Fitting an antibody to an acidic face of a bacterial DUF7660 protein

This site on a bacterial DUF7660 domain-containing protein posed a mixed chemical problem. Aromatic side chains, which favor burial, lay among carboxylates, which are costly to bury without a charged or hydrogen-bonding partner. An antibody Fv had to accommodate both. All structures and outcomes here were a model's predictions, not laboratory measurements.

The target sequence: MEDIHSRSEFVRFLENFRAEFQSSDFENTTLENFLEAMQFWIEDMDGYYQNMGKPECLGEETLTWQMLVDILEAARIYE

The starting Fv: VH: EVKLDETGGGLVQPGRPMKLSCVASGFKLGAKYINWVRQSPEKGLEWVAQIFEFRGRIETYYSDSVKGRFTISRDDSKSSVYLQMNNLRVEDMGIYYCTGSTFRVAYWGQGTSVTVSS VL: DVVMTQTPLSLPVSLGDQASISCRSSQSIVYSNGNTNLRWYLQKPGQSPKVLIYKVSNRASGVPDRFSGSGSGTDFTLKISRVEAEDLGVYFCSQGYLGTVTFGGGTKLEIK

Computed backbone of the complex, before any changes:
Amino acid sequence: MEDIHSRSEFVRFLENFRAEFQSSDFENTTLENFLEAMQFWIEDMDGYYQNMGKPECLGEETLTWQMLVDILEAARIYE
Amino acid sequence: EVKLDETGGGLVQPGRPMKLSCVASGFKLGAKYINWVRQSPEKGLEWVAQIFEFRGRIETYYSDSVKGRFTISRDDSKSSVYLQMNNLRVEDMGIYYCTGSTFRVAYWGQGTSVTVSS
Amino acid sequence: DVVMTQTPLSLPVSLGDQASISCRSSQSIVYSNGNTNLRWYLQKPGQSPKVLIYKVSNRASGVPDRFSGSGSGTDFTLKISRVEAEDLGVYFCSQGYLGTVTFGGGTKLEIK
């Protein structure tokens, strides 16, 4: 698994994410459920990064391209 | 239908091993905190172990009472989670539940009984 | 480890009564972002536990509005405004769901 480090990599991620959205692999299929999952993942994610040994992802002012990918992927299935 | 089915419990002598299985259906294992939780009259509900997988990264956690003796694992091709229990003690006795949960949901299996006695 | 202490251990009530169950943690379980991963479960006789309340005060799907949760810091409360027969069983609180999880000792709600 490769990390996303750039804007262009993230744009390619979104293209694939949109294509997969039309598959049947989403748990959160309404906008309301998707946004709720996004909210609660963001509230919970410090624990995730702390446990993976990624202290650089902690802090209220830190948002990397990879973190944004993680948030979107979590929002599709975190319930 | 969301379902968790535990199997593998039974009678075991102290010091011996046992392996529990949990088969999930109706939901995906990813991005869920899959736990083994045991219940006894003496201690009530007691968390045992957790496995979490998200985007190819797998993390496992253990309560202090089982660390070094128990191993949680998963097999995605079988939609299954396992608990390998080594060197079982009388205090490990109880009903073992497989649970899958995050913030909103908590799916619990029916439990499998583990009796540790000579 | 965080210890969760529930009181009372047994709560006899009449149908229609209000009921209140307390759960206290040995240390604050509020994360720096304000997040508190506190849940309430009901285990009915012969069944596995089922979630009633998540994140202190949010009712799980299908849970009647006579159930409410509140609290912060180390002190949390589950209230039942009007007890019905289907509410009988053992109530548990828990903290956490990533990494270490701990449960309260349980409170048995029973008809007197």
């Amino acid at each position: 698994m490769e990390d996303i480090h750039s804007r262009s990599e993230f744009v390619r991620f979104l293209e694939n994410f949109r294509a997969e959205f039309q598959s049947s692999d989403f748990e959160n299929t309404t906008l309301e459920n998707f946004l709720e999952a996004m909210q609660f993942w963001i509230e919970d994610m410090d624990g995730y990064y702390q446990n993976m040994g990624k202290p650089e992802c902690l802090g209220e002012e830190t948002l990397t391209w990879q973190m944004l990918v993680d948030i979107l992927e979590a929002a599709r299935i975190y319930e | 239908e969301v379902k968790l089915d535990e199997t593998g419990g039974g009678l075991v002598q102290p010091g011996r091993p046992m392996k529990l299985s949990c088969v999930a259906s109706g939901f995906k294992l990813g991005a869920k905190y899959i736990n083994w939780v045991r219940q006894s009259p003496e201690k009530g509900l007691e968390w045992v172990a957790q496995i979490f997988e998200f985007r190819g990264r797998i993390e496992t956690y253990y309560s202090d009472s089982v660390k070094g003796r128990f191993t949680i694992s998963r097999d995605d091709s079988k939609s299954s989670v396992y608990l390998q229990m080594n060197n079982l003690r009388v205090e490990d006795m109880g009903i073992y539940y497989c649970t899958g949960s995050t913030f909103r949901v908590a799916y619990w299996g029916q439990g499998t009984s583990v009796t540790v006695s000579s | 480890d965080v210890v969760m202490t529930q009181t009372p251990l047994s709560l006899p009530v009449s149908l229609g009564d209000q009921a209140s169950i307390s759960c206290r943690s040995s240390q604050s379980i509020v994360y720096s972002n304000g997040n508190t991963n506190l849940r309430w479960y009901l285990q009915k006789p012969g069944q596995s536990p089922k979630v009633l309340i998540y994140k202190v005060s949010n009712r799980a799907s299908g849970v009647p509005d006579r159930f409410s949760g509140s609290g912060s810091g180390t002190d949390f409360t589950l209230k039942i405004s009007r007890v019905e027969a289907e509410d009988l069983g053992v109530y548990f609180c828990s903290q956490g769901y990533l990494g270490t999880v701990t449960f309260g000792g349980g409170t048995k709600l029973e008809i007197k």

Numbering ran sequentially along each chain. Antibody residues are marked heavy or light, and all others belong to the target. Each round edited the baseline, the best design up to that point.

Round 1 combined heavy G30Q, Y33F, R55S and R104W. With these in place, the binder appeared to underperform the baseline. Heavy R55 and R104 had formed salt bridges with D70 and E36, while heavy G30 and Y33 only grazed the target. The variant could not be placed reliably. Losing the arginines was a plausible cause, though no edit was isolated.

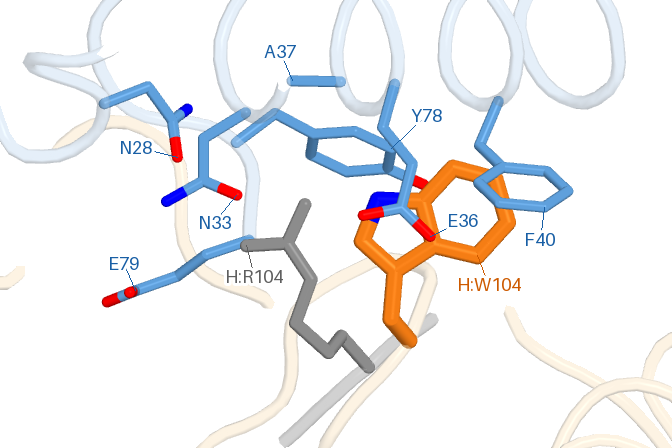
Heavy R104W laid onto the earlier pose near E36, F40 and E79, with the old side chain gray, the new one orange and target residues blue. Here and below, any dashes link polar atoms that lie close in one sampled model; the text counts only contacts that most of the models share.

Round 2 tried light Y97W, which basically left predicted binding as it was. In CDR-L3, tryptophan still rested against D44 but lost the tyrosine's hydrogen bond to it, suggesting that the bond mattered little. The tyrosine stayed.

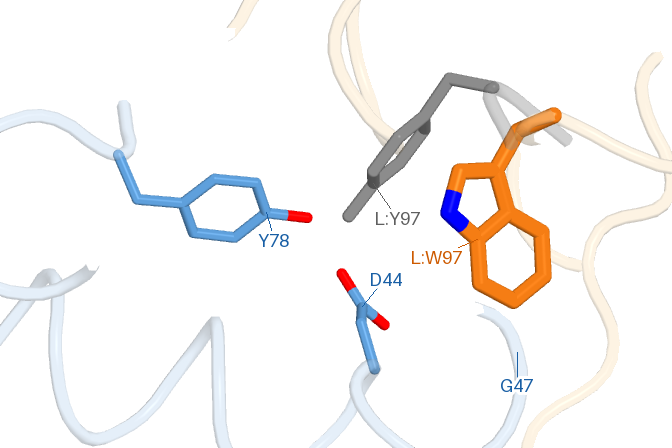
Light Y97W with D44, G47 and Y78.

For the heavy T102Y variant in round 3, predicted binding deteriorated. The CDR-H3 threonine had sat against E79, the target's last residue, and the model found no convincing arrangement with tyrosine there. The ring may have been too bulky.

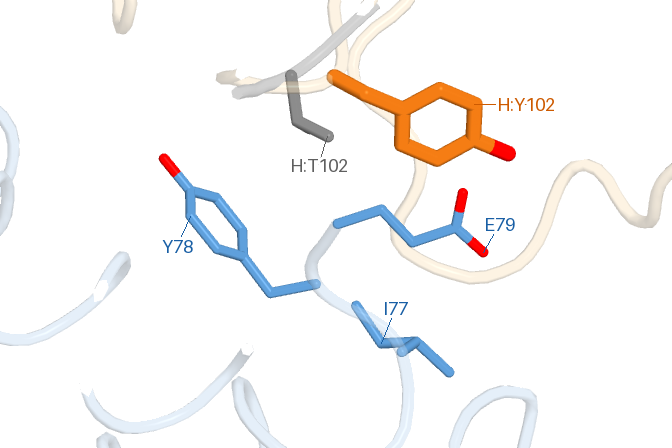
Heavy T102Y with I77, Y78 and E79.

With heavy F52V in round 4, the binder appeared to fall behind the baseline. The CDR-H2 phenylalanine had lain against W41 and Y48. Valine left the pose uncertain, perhaps because it was too short to cover those rings.

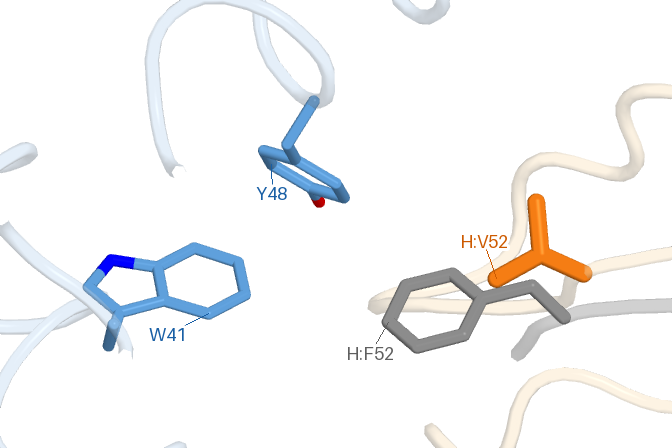
Heavy F52V with W41 and Y48.

Round 5 made heavy A31L, which boosted predicted binding. The CDR-H1 alanine had reached only I77, whereas leucine also met W41, A74 and Y78, apparently filling a hydrophobic hollow. The pose shifted: heavy Y107 gained a hydrogen bond to E79, heavy F103 left F40 and Y78, and heavy R104 exchanged E36 for D44 as its salt-bridge partner. This became the baseline.

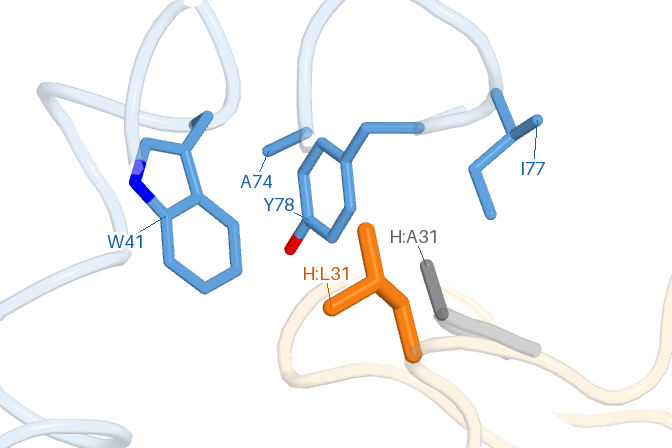
Heavy A31L with W41, A74, I77 and Y78.

For round 6, combining heavy F54W with light Y31F, N35S and Y97W, predicted binding declined. Heavy F54 had nestled among W41, Y48, D70, E73 and A74. Light Y97 had contacted G47 and N51, while light Y31 and N35 were peripheral. No dependable pose emerged. Crowding at heavy 54 was one untested explanation.

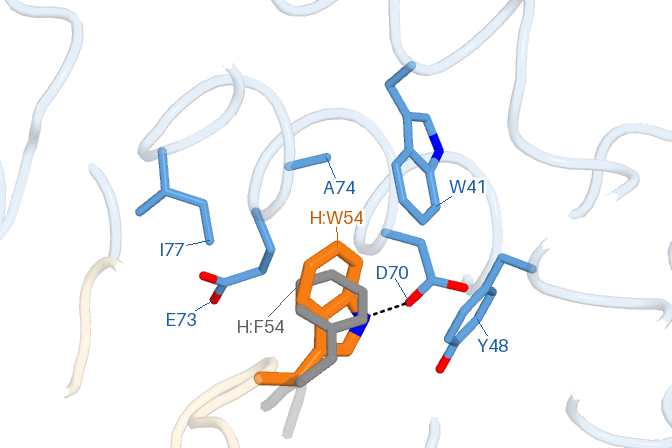
Heavy F54W among W41, Y48, D70, E73 and A74.

With heavy F54L, F103L and R104K plus light L98V in round 7, the binder appeared to underperform the baseline badly. These edits removed the heavy F54 ring, the heavy F103 ring beside D44 and G47, and the guanidinium of heavy R104, and shortened light L98 beside N51. The model could not settle on a placement, and the blame could not be divided.

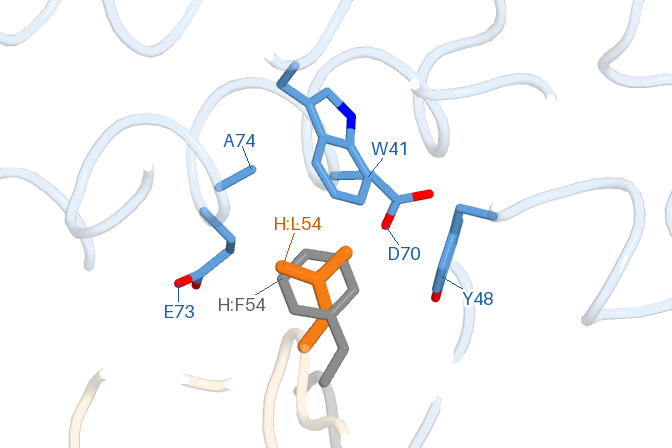
Heavy F54L among W41, Y48, D70, E73 and A74.

Round 8 tested heavy F103M, which left predicted binding about level. Methionine kept the contact with D44 but not G47. Elsewhere, light N33 gained a hydrogen bond to the E43 backbone and heavy F54 lost W41. The gains and losses may have cancelled, and the edit was not kept.

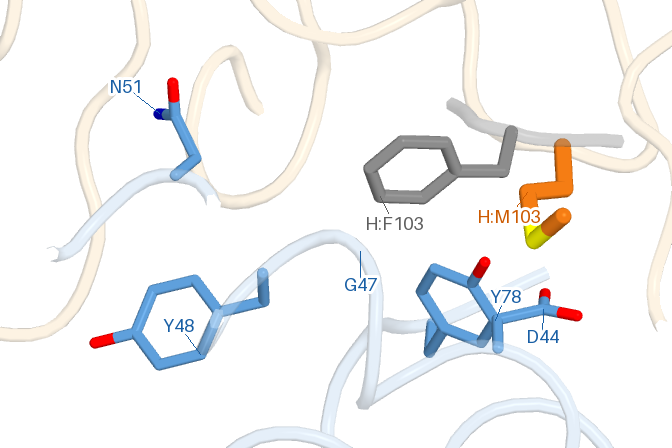
Heavy F103M with D44, G47, Y48 and Y78.

For heavy R104N in round 9, modelled binding weakened. The CDR-H3 arginine had leaned on F40, paired with D44 and hydrogen-bonded to the E79 backbone. Asparagine, short and neutral, probably could not span those partners, and the pose became unreliable.

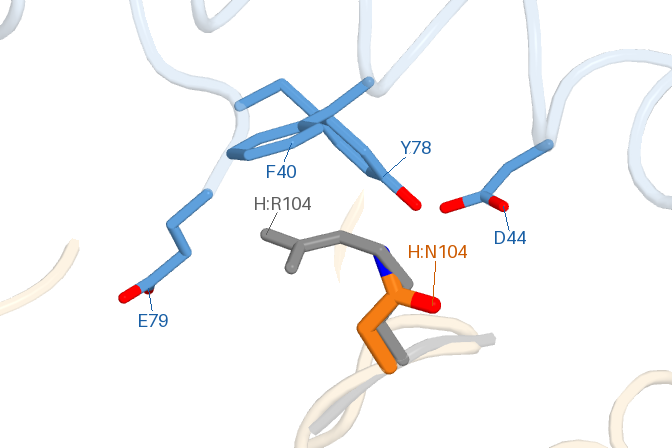
Heavy R104N laid onto the earlier pose, with F40, D44, Y78 and E79.

With heavy R104I in round 10, the binder appeared to fall far below the baseline. Again there was no trustworthy pose. Unlike asparagine, isoleucine could not even offer a side-chain hydrogen bond. Both results suggested that this acidic spot needed arginine's reach and polar, charged tip.

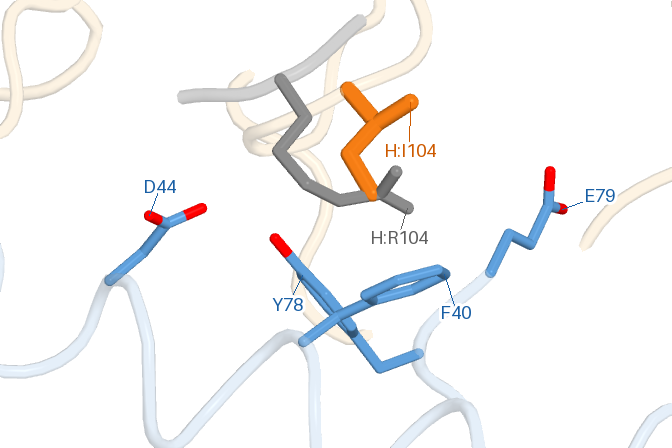
Heavy R104I with F40, D44, Y78 and E79.

Round 11 made heavy F27N, which reduced predicted binding. The phenylalanine had only brushed E27 and E79, so contacts did not explain why the variant lacked a clear placement. The ring may have supported the shape of CDR-H1.

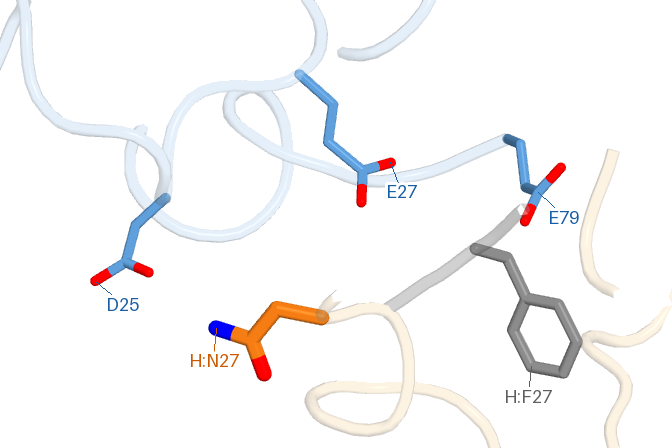
Heavy F27N laid onto the earlier pose, with D25, E27 and E79.

For light L98E in round 12, predicted binding worsened. Glutamate touched N51 as leucine had, but neighboring light Y97 lost G47. Adding negative charge against an acidic target was a likely penalty.

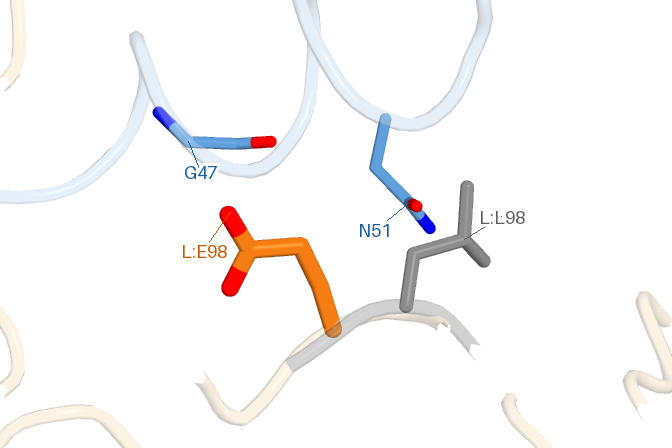
Light L98E with G47 and N51.

With heavy K32R and Y33W plus light Y97F and L98Q in round 13, the binder appeared to outbind the baseline. Heavy R32 kept the lysine's salt bridge to E79, added one to E27 and hydrogen-bonded to the I77 backbone, as suits a guanidinium's broad spread of donors. Heavy W33 gave up the tyrosine's hydrogen bond to N51, light F97 retained little of the earlier packing on G47 and N51, and light Q98 stayed against N51. The arginine was the likeliest contributor but was never tested alone. All four edits entered the baseline.

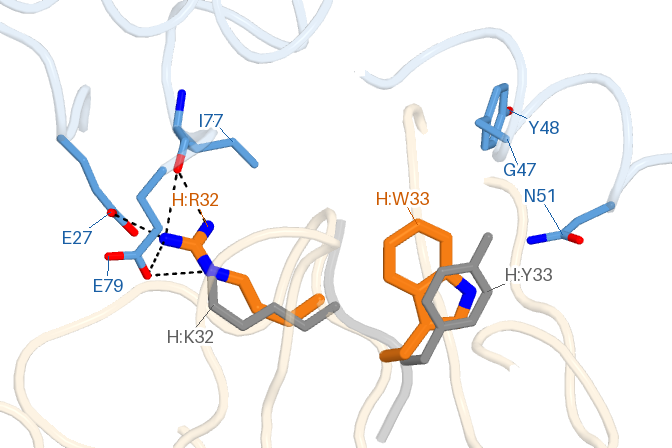
Heavy K32R and Y33W with E27, Y48, N51, I77 and E79.

Round 14 tried heavy Y107F, which lowered predicted binding. Without its hydroxyl, this CDR-H3 ring lost the hydrogen bond to E79 and scarcely reached that residue. Heavy K28 and R32 also lost packing, suggesting that the hydroxyl helped hold the target's end in place.

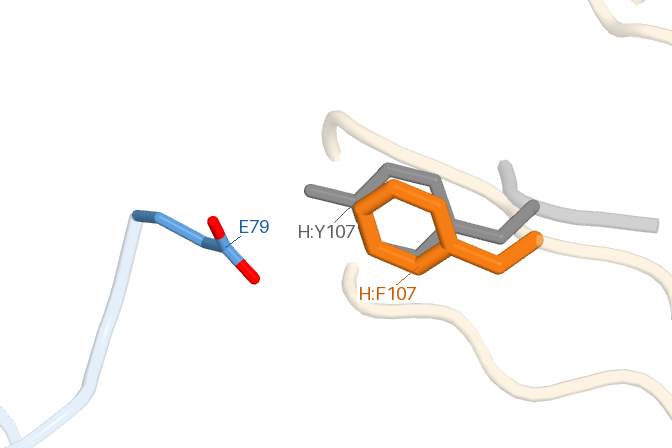
Heavy Y107F with E79.

For round 15, combining heavy R32Q, R55A and F103M with light S32D, predicted binding deteriorated sharply. Heavy Q32 lost the arginine's hold on E27, I77 and E79, and heavy A55 lost the salt bridge to D70. Heavy M103 kept only D44, while light position 32 lost its backbone hydrogen bond to Q50. Removing two positive charges and adding a negative one probably suited this surface poorly, though the edits were not separable.

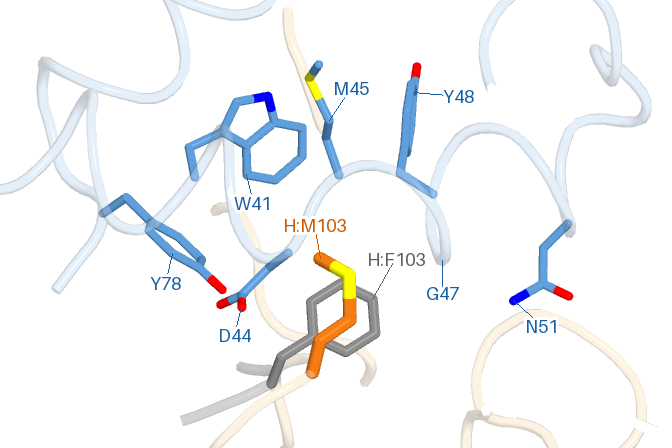
Heavy F103M with D44, G47, Y48 and Y78.

With heavy F103M alone in round 16, the binder appeared to surpass the baseline. Phenylalanine had pressed against D44, G47 and Y48, whereas methionine merely skimmed D44 and Y78. However, heavy W33 now met Y78, heavy F54 regained W41 and heavy Y61 hydrogen-bonded to N51, although light Y31 lost its contacts. The flexible side chain may have made room for heavy W33, which was absent when the same edit was neutral in round 8. This became the baseline.

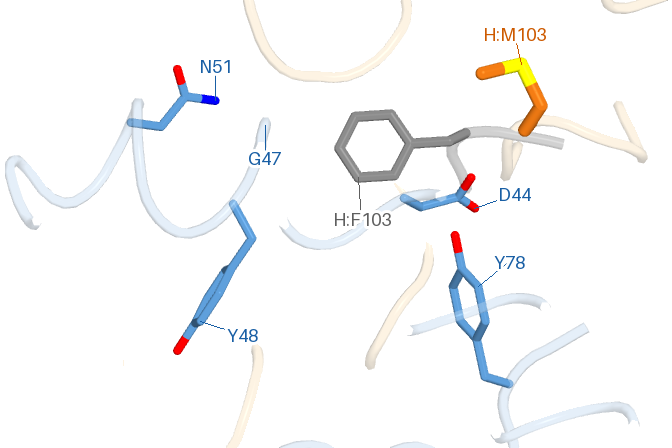
Heavy F103M with D44, G47, Y48 and Y78.

Round 17 made light N33D, which reduced predicted binding. The CDR-L1 asparagine had hydrogen-bonded to the E43 backbone. Aspartate lost that bond and sat close to D46, where like charges probably repelled. The edit was dropped.

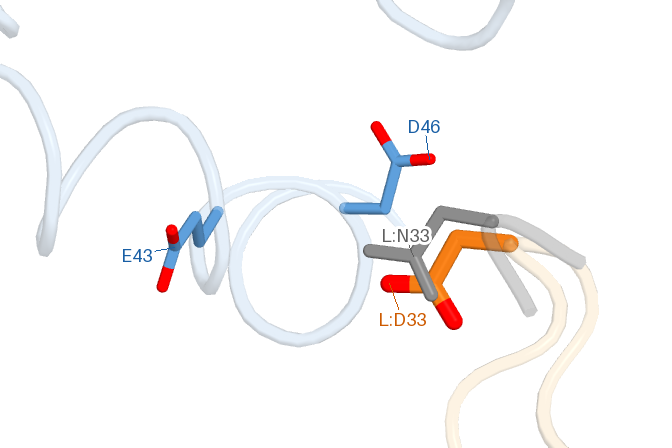
Light N33D with E43 and D46.

The best design was the one from round 16, carrying heavy A31L, K32R, Y33W and F103M with light Y97F and L98Q. It was predicted to bind far better than the start, with moderate confidence in its interface.

The final Fv: VH: EVKLDETGGGLVQPGRPMKLSCVASGFKLGLRWINWVRQSPEKGLEWVAQIFEFRGRIETYYSDSVKGRFTISRDDSKSSVYLQMNNLRVEDMGIYYCTGSTMRVAYWGQGTSVTVSS VL: DVVMTQTPLSLPVSLGDQASISCRSSQSIVYSNGNTNLRWYLQKPGQSPKVLIYKVSNRASGVPDRFSGSGSGTDFTLKISRVEAEDLGVYFCSQGFQGTVTFGGGTKLEIK

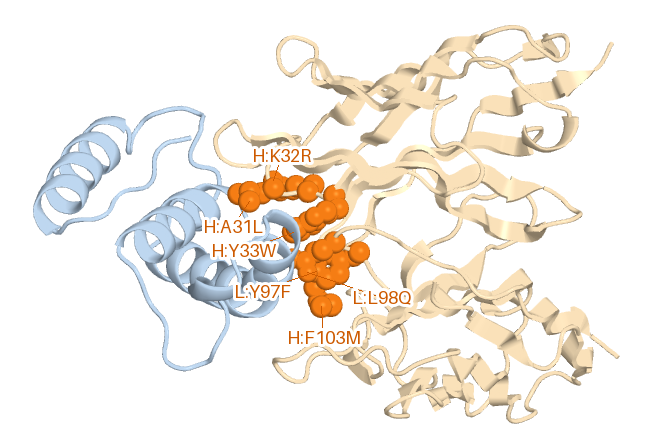
The final complex, with the target pale blue, the binder pale orange and side chains that differ from the start as orange spheres.

Overall, the predictions favored a hydrophobic center edged by positive charges and hydrogen-bond donors. Leucine at heavy 31 and phenylalanine at heavy 52 covered the patch formed by W41, Y48, A74, I77 and Y78. Heavy F54 and W33 joined them, though neither position was edited alone. Flexible methionine at heavy 103 helped only after the round 13 edits.

Around that patch, the models favored arginine at heavy 104 for E43, D44 and nearby backbone, a tyrosine hydroxyl at heavy 107 for E79, and a neutral amide at light 33 for the E43 backbone. Arginines at heavy 32, facing E27 and E79, and heavy 55, facing D70, had support only from combined edits. The predictions disfavored acidic side chains at light 33 and 98, a bulky ring at heavy 102, stripping away the arginines, and losing the rings at heavy 27 or 52.